Tuning a nanobody against a ribbon-helix-helix protein

The target, a ribbon-helix-helix domain-containing protein from Ignavibacteriota: MIKKIITTVLDPEVKDKLYKYSQENYIPAGKIVANSINEFNNSIKTNRDYKLKFNDFDRIKTETFNCSITEDLFKIVVELSTNLGISKRLLLREIITDFVTQKL

The starting nanobody, numbered sequentially along its chain: QVQLQESGGGLVQAGGSLRLSCAASGSSFPFNMMGWYRQAPGKLRELVAAISITGFKMYADSVKGRFTISRDNAKNTVYLQMNSLKAEDTAVYYCNALLANDDRAKRYWGQGTQVTVSS

Computed backbone of the complex, before any changes:
Amino acid sequence: MIKKIITTVLDPEVKDKLYKYSQENYIPAGKIVANSINEFNNSIKTNRDYKLKFNDFDRIKTETFNCSITEDLFKIVVELSTNLGISKRLLLREIITDFVTQKL
Amino acid sequence: QVQLQESGGGLVQAGGSLRLSCAASGSSFPFNMMGWYRQAPGKLRELVAAISITGFKMYADSVKGRFTISRDNAKNTVYLQMNSLKAEDTAVYYCNALLANDDRAKRYWGQGTQVTVSS
């Protein structure tokens, strides 16, 4: 199985919540991210009411976040980035932030 | 500095059509995403349609097949063609635009235009 490292930035509170959920539920952070990518992709593909609800994002007091995802998921991120006309970093920041704050 | 101005709203009979326009000014860069949201009294604001700078389009399920979004990047303008209008389409329609870079985003809103669909 081939893995790709992805990198983005997150607000510290989002990053902390992600890792806390990961530890409490014995779910690797990479799997939580994978779920977030799949949910977002499904919402886009079905043209659901969910939402490119891009928040105002700044760089102030952000923290770097890295994780491994499968090559197939990486290809999905690239395709979404191209279609939406935004960087992979911003797309991942939006996807992960929304999943953590809304689902966890 | 950035300003969005909606136009094209009004009163229309059910089954009729309207075309909304939103012109953006005050940005040196094209918007990564432009779109339309709506809010009816007593309801939350909801996405209607969005279009990316690359032309990728998204629609709420409730408007698919009836509404068409388009944009003119040279004019920084987004359009919403609304056909087969229903009473439930009655709302204030807000233009929305997103400026984004590598890991930052800023969202701008218009002041809204009223669409009223009568029987």

Every structure and binding effect described here was computed, and none was measured.

Design 1. The first change was N101D, in CDR3, where the asparagine only grazed the target's S87 and L90. The prediction came out about level with the starting nanobody, which remained the reference. The aspartate grazed the same residues. This side chain apparently sat too far from the target for its new charge to matter.

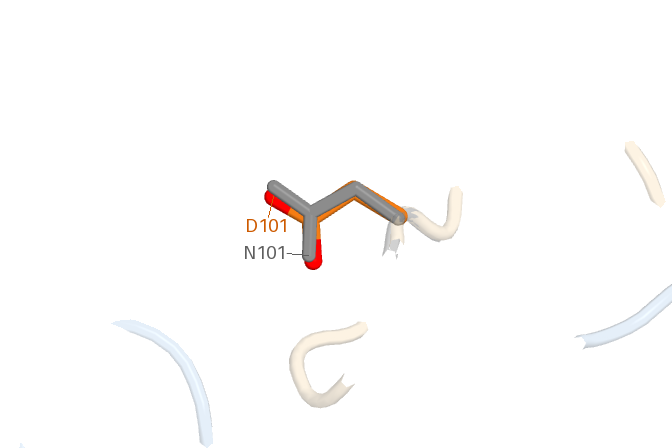
N101D, with the old side chain in gray and the new one in orange; target residues, blue in these close-ups, are too distant to be drawn here. In every panel, a dashed line is a polar contact in that particular model; the text goes by what most predictions agree on, which may be fewer bonds.

Design 2. S52K replaced a CDR2 serine that hydrogen-bonded to the backbone of the target's N83 and rested against its L84, at the end of a helix. This design came out far behind in the prediction and was dropped. The complex could not be modelled with confidence, so any explanation is tentative, but a long, charged lysine probably could not fit where a small hydroxyl had reached the backbone.

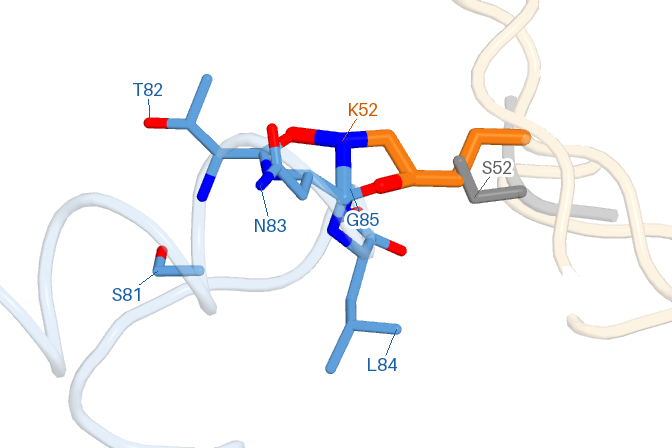
S52K, shown with target residues S81, T82, N83, L84 and G85.

Design 3. Also in CDR2, F56L removed a ring that lay against the target's I44, N83 and L84. The modelled interaction got weaker, and phenylalanine stayed. Leucine still reached N83 and L84, but not I44. In CDR3, the binder's D102 gained a salt bridge to the target's R59 and lost a backbone hydrogen bond to its L90, while the binder's R104 came close to the like charge of R59. Leucine may have covered this largely hydrophobic patch less well than a broad ring.

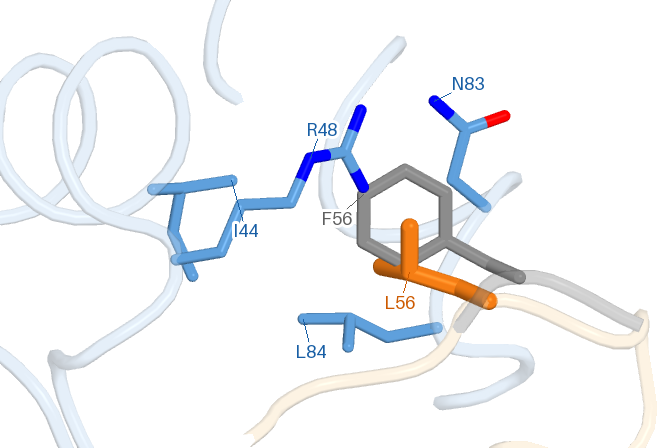
F56L beside the target's I44, R48, N83 and L84.

Design 4. F56E put a carboxylate in place of that same ring, next to the target's I44, N83 and L84. By the score it was far inferior, and it was set aside. No reliable binding geometry emerged. A plausible reason is that glutamate would have to shed water beside hydrophobic side chains that offer its charge nothing in return.

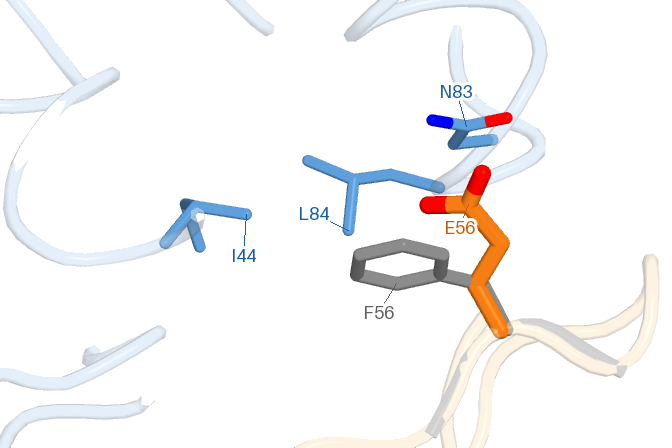
F56E laid onto the earlier design's pose, with target residues I44, N83 and L84.

Design 5. R104N shortened a CDR3 arginine that ran along the target's loop residues F57, D58 and R59. The prediction hardly moved, so the reference stood. Asparagine gave up those contacts and hydrogen-bonded to the target's R93 instead, while the binder's D102 lost its salt bridge to the target's R89. Gains and losses may have cancelled, or the arginine may have contributed little to begin with.

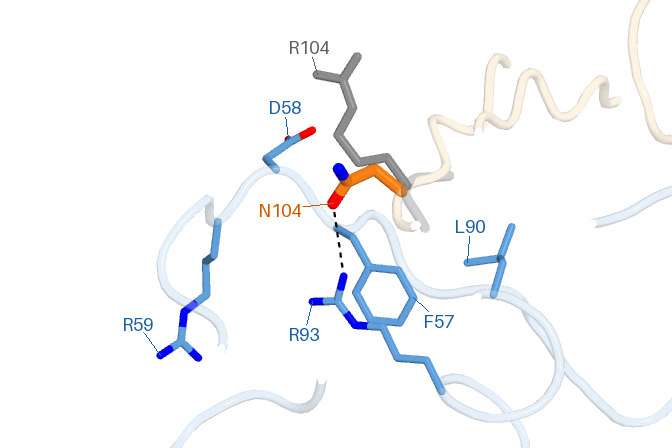
R104N among the target's F57, D58, R59, L90 and R93.

Design 6. In CDR1, M33I exchanged a methionine that touched the target's L52 and L84. The modelled interaction got stronger, and this design became the reference. Isoleucine kept only the L84 contact. Elsewhere, the binder's framework L47 settled against the target's Y50, and the binder's D102 lost its backbone hydrogen bond to the target's L90. A shorter, stiffer hydrophobic side chain may have let the neighbouring surfaces fit together better.

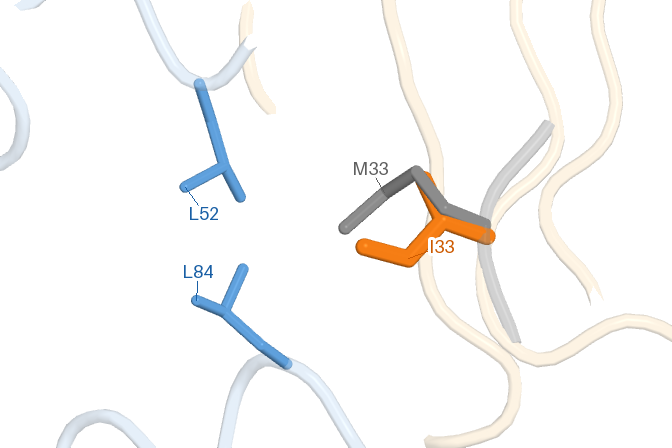
M33I with the target's L52 and L84.

Design 7. T54N altered a CDR2 threonine that hydrogen-bonded to the backbone of the target's N83. It came out ahead in the prediction, making M33I+T54N the reference. Asparagine bonded to the backbone of the target's T82 instead. Carbonyls near a helix end often lack partners within the helix, and the longer reach of the amide may have served one of them with better geometry.

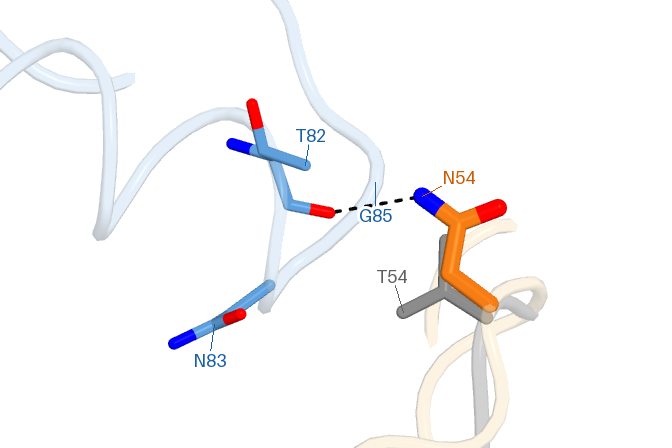
T54N next to target residues T82, N83 and G85.

Design 8. I33E returned to CDR1, where the isoleucine leaned on the target's L84. This change was expected to hurt, and isoleucine was retained. Glutamate left L84 and only brushed the target's Y50. The binder's Y37, L47 and M58 all lost their contacts with the target's L52, although the binder's D102 gained a hydrogen bond to the target's S87. A charge here seems to have disturbed a hydrophobic region that accepted both methionine and isoleucine.

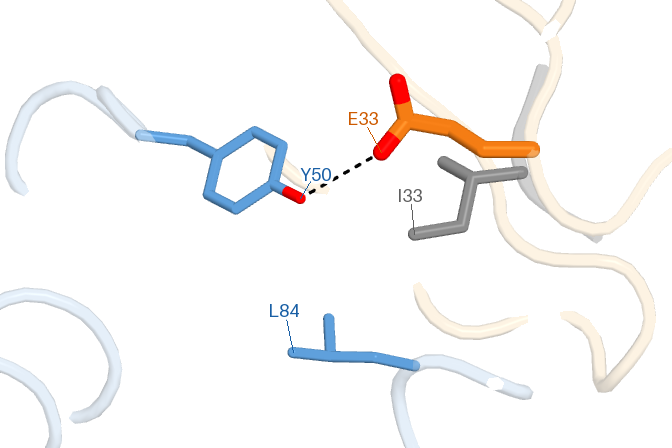
I33E with the target's Y50 and L84.

Design 9. A100L enlarged a CDR3 alanine that made only glancing contact with the target's I86 and L90. The design fell far behind in the prediction and was not kept. Leucine did make hydrophobic contact with the target's F54 and I86, but the binder's Y37, L47 and M58 all came away from the target's L52. The extra bulk may have acted as a wedge, adding contact locally while prying the framework side of the interface loose.

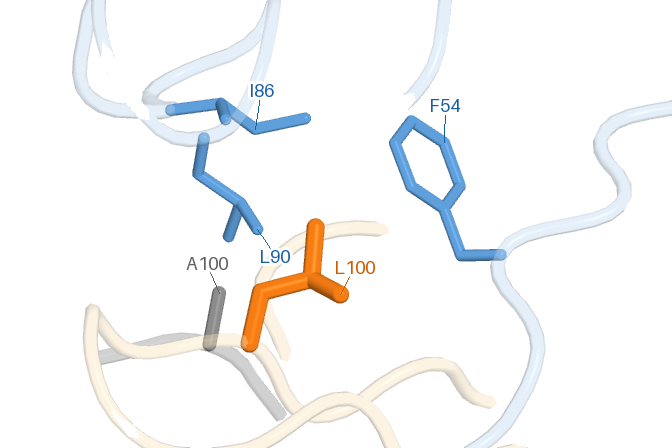
A100L near target residues F54, I86 and L90.

Design 10. S52Y put an aromatic ring in place of the serine that bonded to the target's N83 backbone and touched its L84. The modelled interaction got much weaker, so serine stayed. Tyrosine lay against the target's L52 and L84, without the backbone bond. The binder's I33 shifted from the target's L84 to its F54, and the binder's Y37 and L47 lost hold of the target's L52. The ring probably displaced its neighbours in making room for itself.

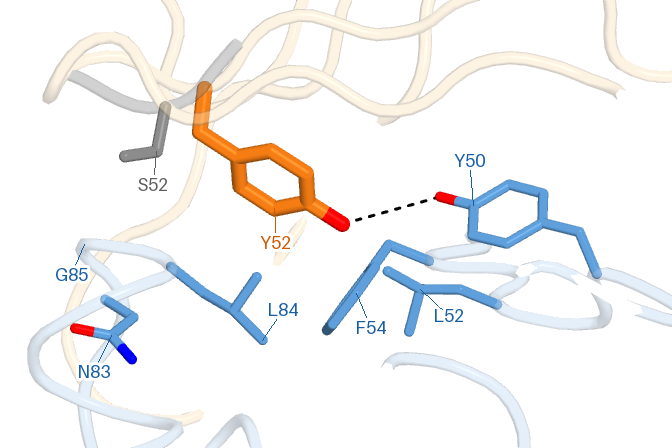
S52Y with the target's Y50, L52, F54, N83, L84 and G85.

Design 11. S52F offered a ring without a hydroxyl at the same serine, beside the target's N83 and L84. It too was far inferior by the score and was discarded. Phenylalanine touched the target's L52, F54, L84 and I86, and the binder's K64 and R107 gained hydrogen bonds to the target backbone. But the serine's bond was gone, the binder's I33 again moved from L84 to F54, the binder's F56 left the target's N83, and the binder's D102 lost a salt bridge to the target's R59. Broader contact apparently could not make up for the original close fit.

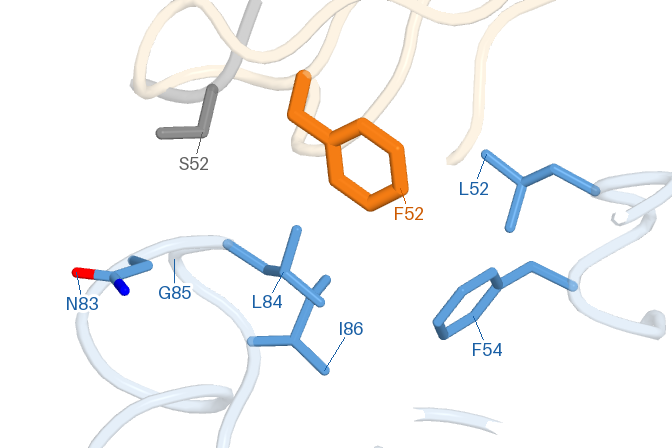
S52F with the target's L52, F54, N83, L84, G85 and I86.

Design 12. F56Y added a hydroxyl to the CDR2 ring resting on the target's I44, N83 and L84. The two designs were roughly tied in the prediction, and the reference kept its phenylalanine. Tyrosine held on to I44 and N83 but not L84, and the binder's R107 lost a hydrogen bond to the backbone of the target's F54. The tie suggested that the ring was what mattered, with the hydroxyl merely tolerated.

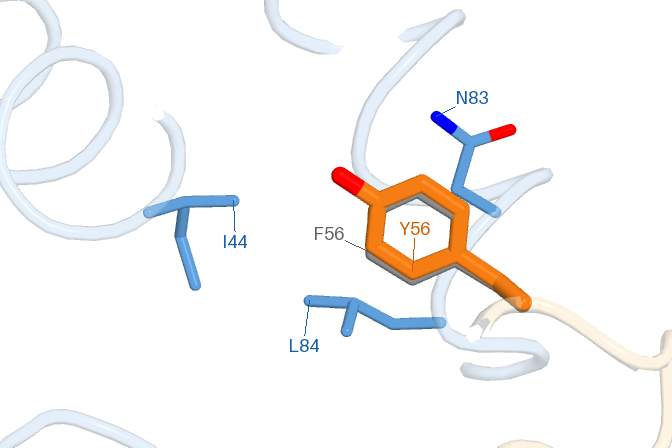
F56Y against target residues I44, N83 and L84.

Design 13. F56L was tried again, now on top of M33I+T54N, where the ring still met the target's I44, N83 and L84. This time it came out far behind in the prediction and was again dropped. Leucine reached all the same residues, but the binder's I33 lost the target's L84, and the binder's D102 and D103 lost their salt bridges to the target's R59. The local contacts did not explain so large a drop. The ring may have helped to set the angle of the whole nanobody.

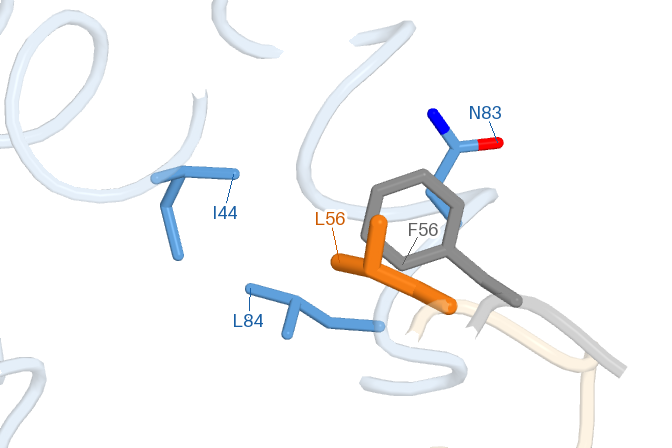
F56L in the M33I+T54N background, with the target's I44, N83 and L84.

Design 14. R107N changed a CDR3 arginine that hydrogen-bonded to the backbone of the target's L52 and F54, while its own backbone bonded to the target's D56. The result was superior by the score, and M33I+T54N+R107N became the reference. Asparagine lost the L52 bond, kept the others, and added a side-chain hydrogen bond to D56. The binder's framework Y37 and W109 came to rest on the target's K53, while the binder's L47 left the target's L52. A short, neutral amide probably let this target loop, with its positively charged K53, draw closer.

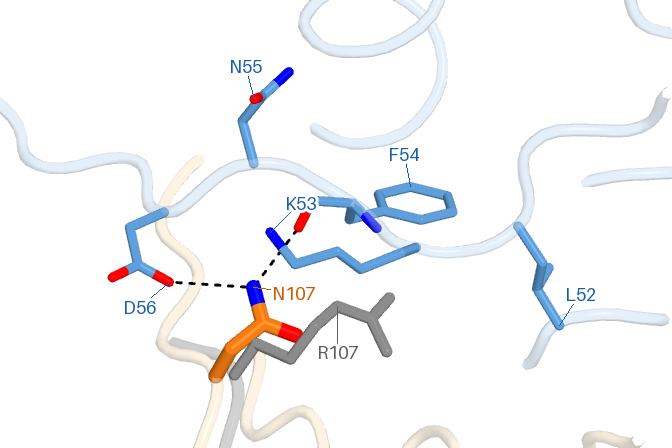
R107N along target residues L52, K53, F54, N55 and D56.

Design 15. A50D introduced an acid at a CDR2 alanine that scarcely reached the target's L52. The modelled interaction weakened, and alanine stayed. Aspartate pressed against that leucine, and the binder's I33 and M58 moved off the target's L84, making contact with its I86 and I44 respectively. The binder's D61 gained a hydrogen bond to the target's N47, while the binder's D102 lost one to the target's S87. As at position 33, a charge in hydrophobic surroundings was the likely problem.

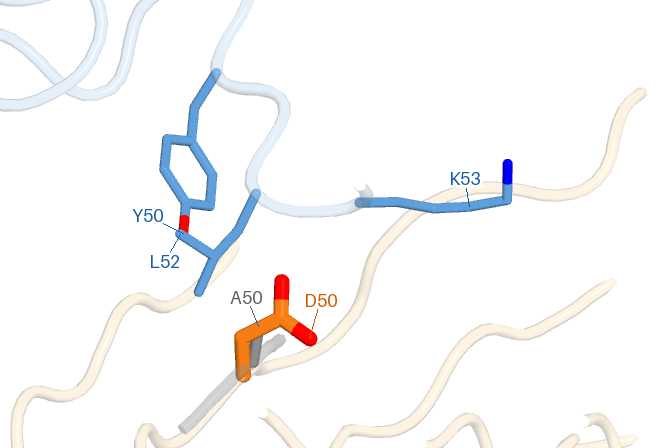
A50D with the target's Y50, L52 and K53.

Design 16. R104Q revisited the CDR3 arginine, which now lay along the target's D58 and R59. The change was expected to make little difference and was not carried forward. Glutamine kept both contacts, though the binder's D103 no longer nestled against the target's R89. Together with R104N, this suggested that the position did not need a positive charge.

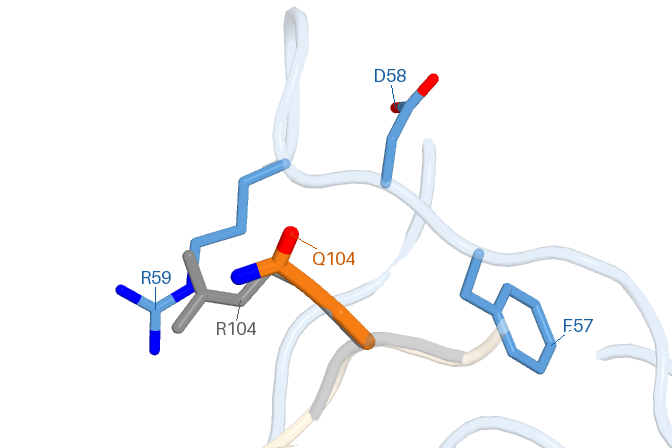
R104Q beside target residues F57, D58 and R59.

Design 17. S52D placed a short acid at the serine that bonded to the target's N83 backbone and touched its L84. It was expected to hurt considerably, and the reference was unchanged. Aspartate kept the L84 contact but not the hydrogen bond. The binder's I33 lost the target's L84, its N54 lost the bond to the target's T82, and its F56 lost the target's I44. Unlike a hydroxyl, a carboxylate cannot donate to a backbone carbonyl, so modest size alone was apparently not enough.

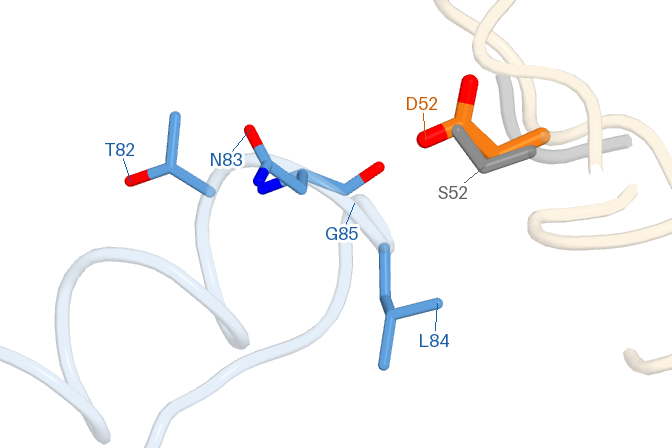
S52D with the target's T82, N83, L84 and G85.

The best design overall was M33I+T54N+R107N, which came out far ahead of the start in the prediction and had a confidently modelled interface: QVQLQESGGGLVQAGGSLRLSCAASGSSFPFNIMGWYRQAPGKLRELVAAISINGFKMYADSVKGRFTISRDNAKNTVYLQMNSLKAEDTAVYYCNALLANDDRAKNYWGQGTQVTVSS

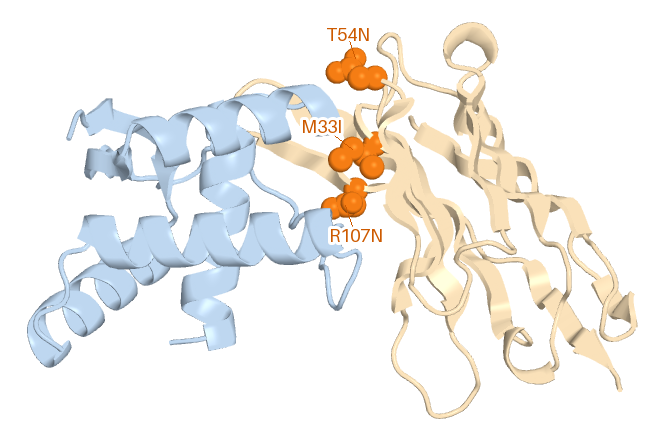
The whole final complex, with the target in pale blue, the binder in pale orange and the side chains that differ from the start as orange spheres.

So what did this target want? Around its helix end and the following turn, T82 to G85, the predictions favored small polar side chains that bond to the backbone: serine at binder position 52 and asparagine at 54, with the binder's N32 reaching the target's G85. On the hydrophobic surface around the target's I44 and L84, they favored an aromatic ring at binder position 56 and a compact hydrophobic residue at 33, with the binder's M58 alongside.

Along the target's loop from K53 to F57, the predictions favored asparagine over arginine at binder position 107, flanked by the framework's Y37 and W109. The binder's D102 and D103 paired with the target's arginines, R89 and R59, and the binder's K106 with the target's D56, although those pairings were never tested by substitution. Binder positions 101 and 104 tolerated the polar replacements tried.

The predictions argued against bulk or charge at binder position 52, acids at 33, 50 and 56, and leucine at 56 or 100. Above all, they favored preserving the close fit around the target's L52 and L84 over adding contacts with larger side chains.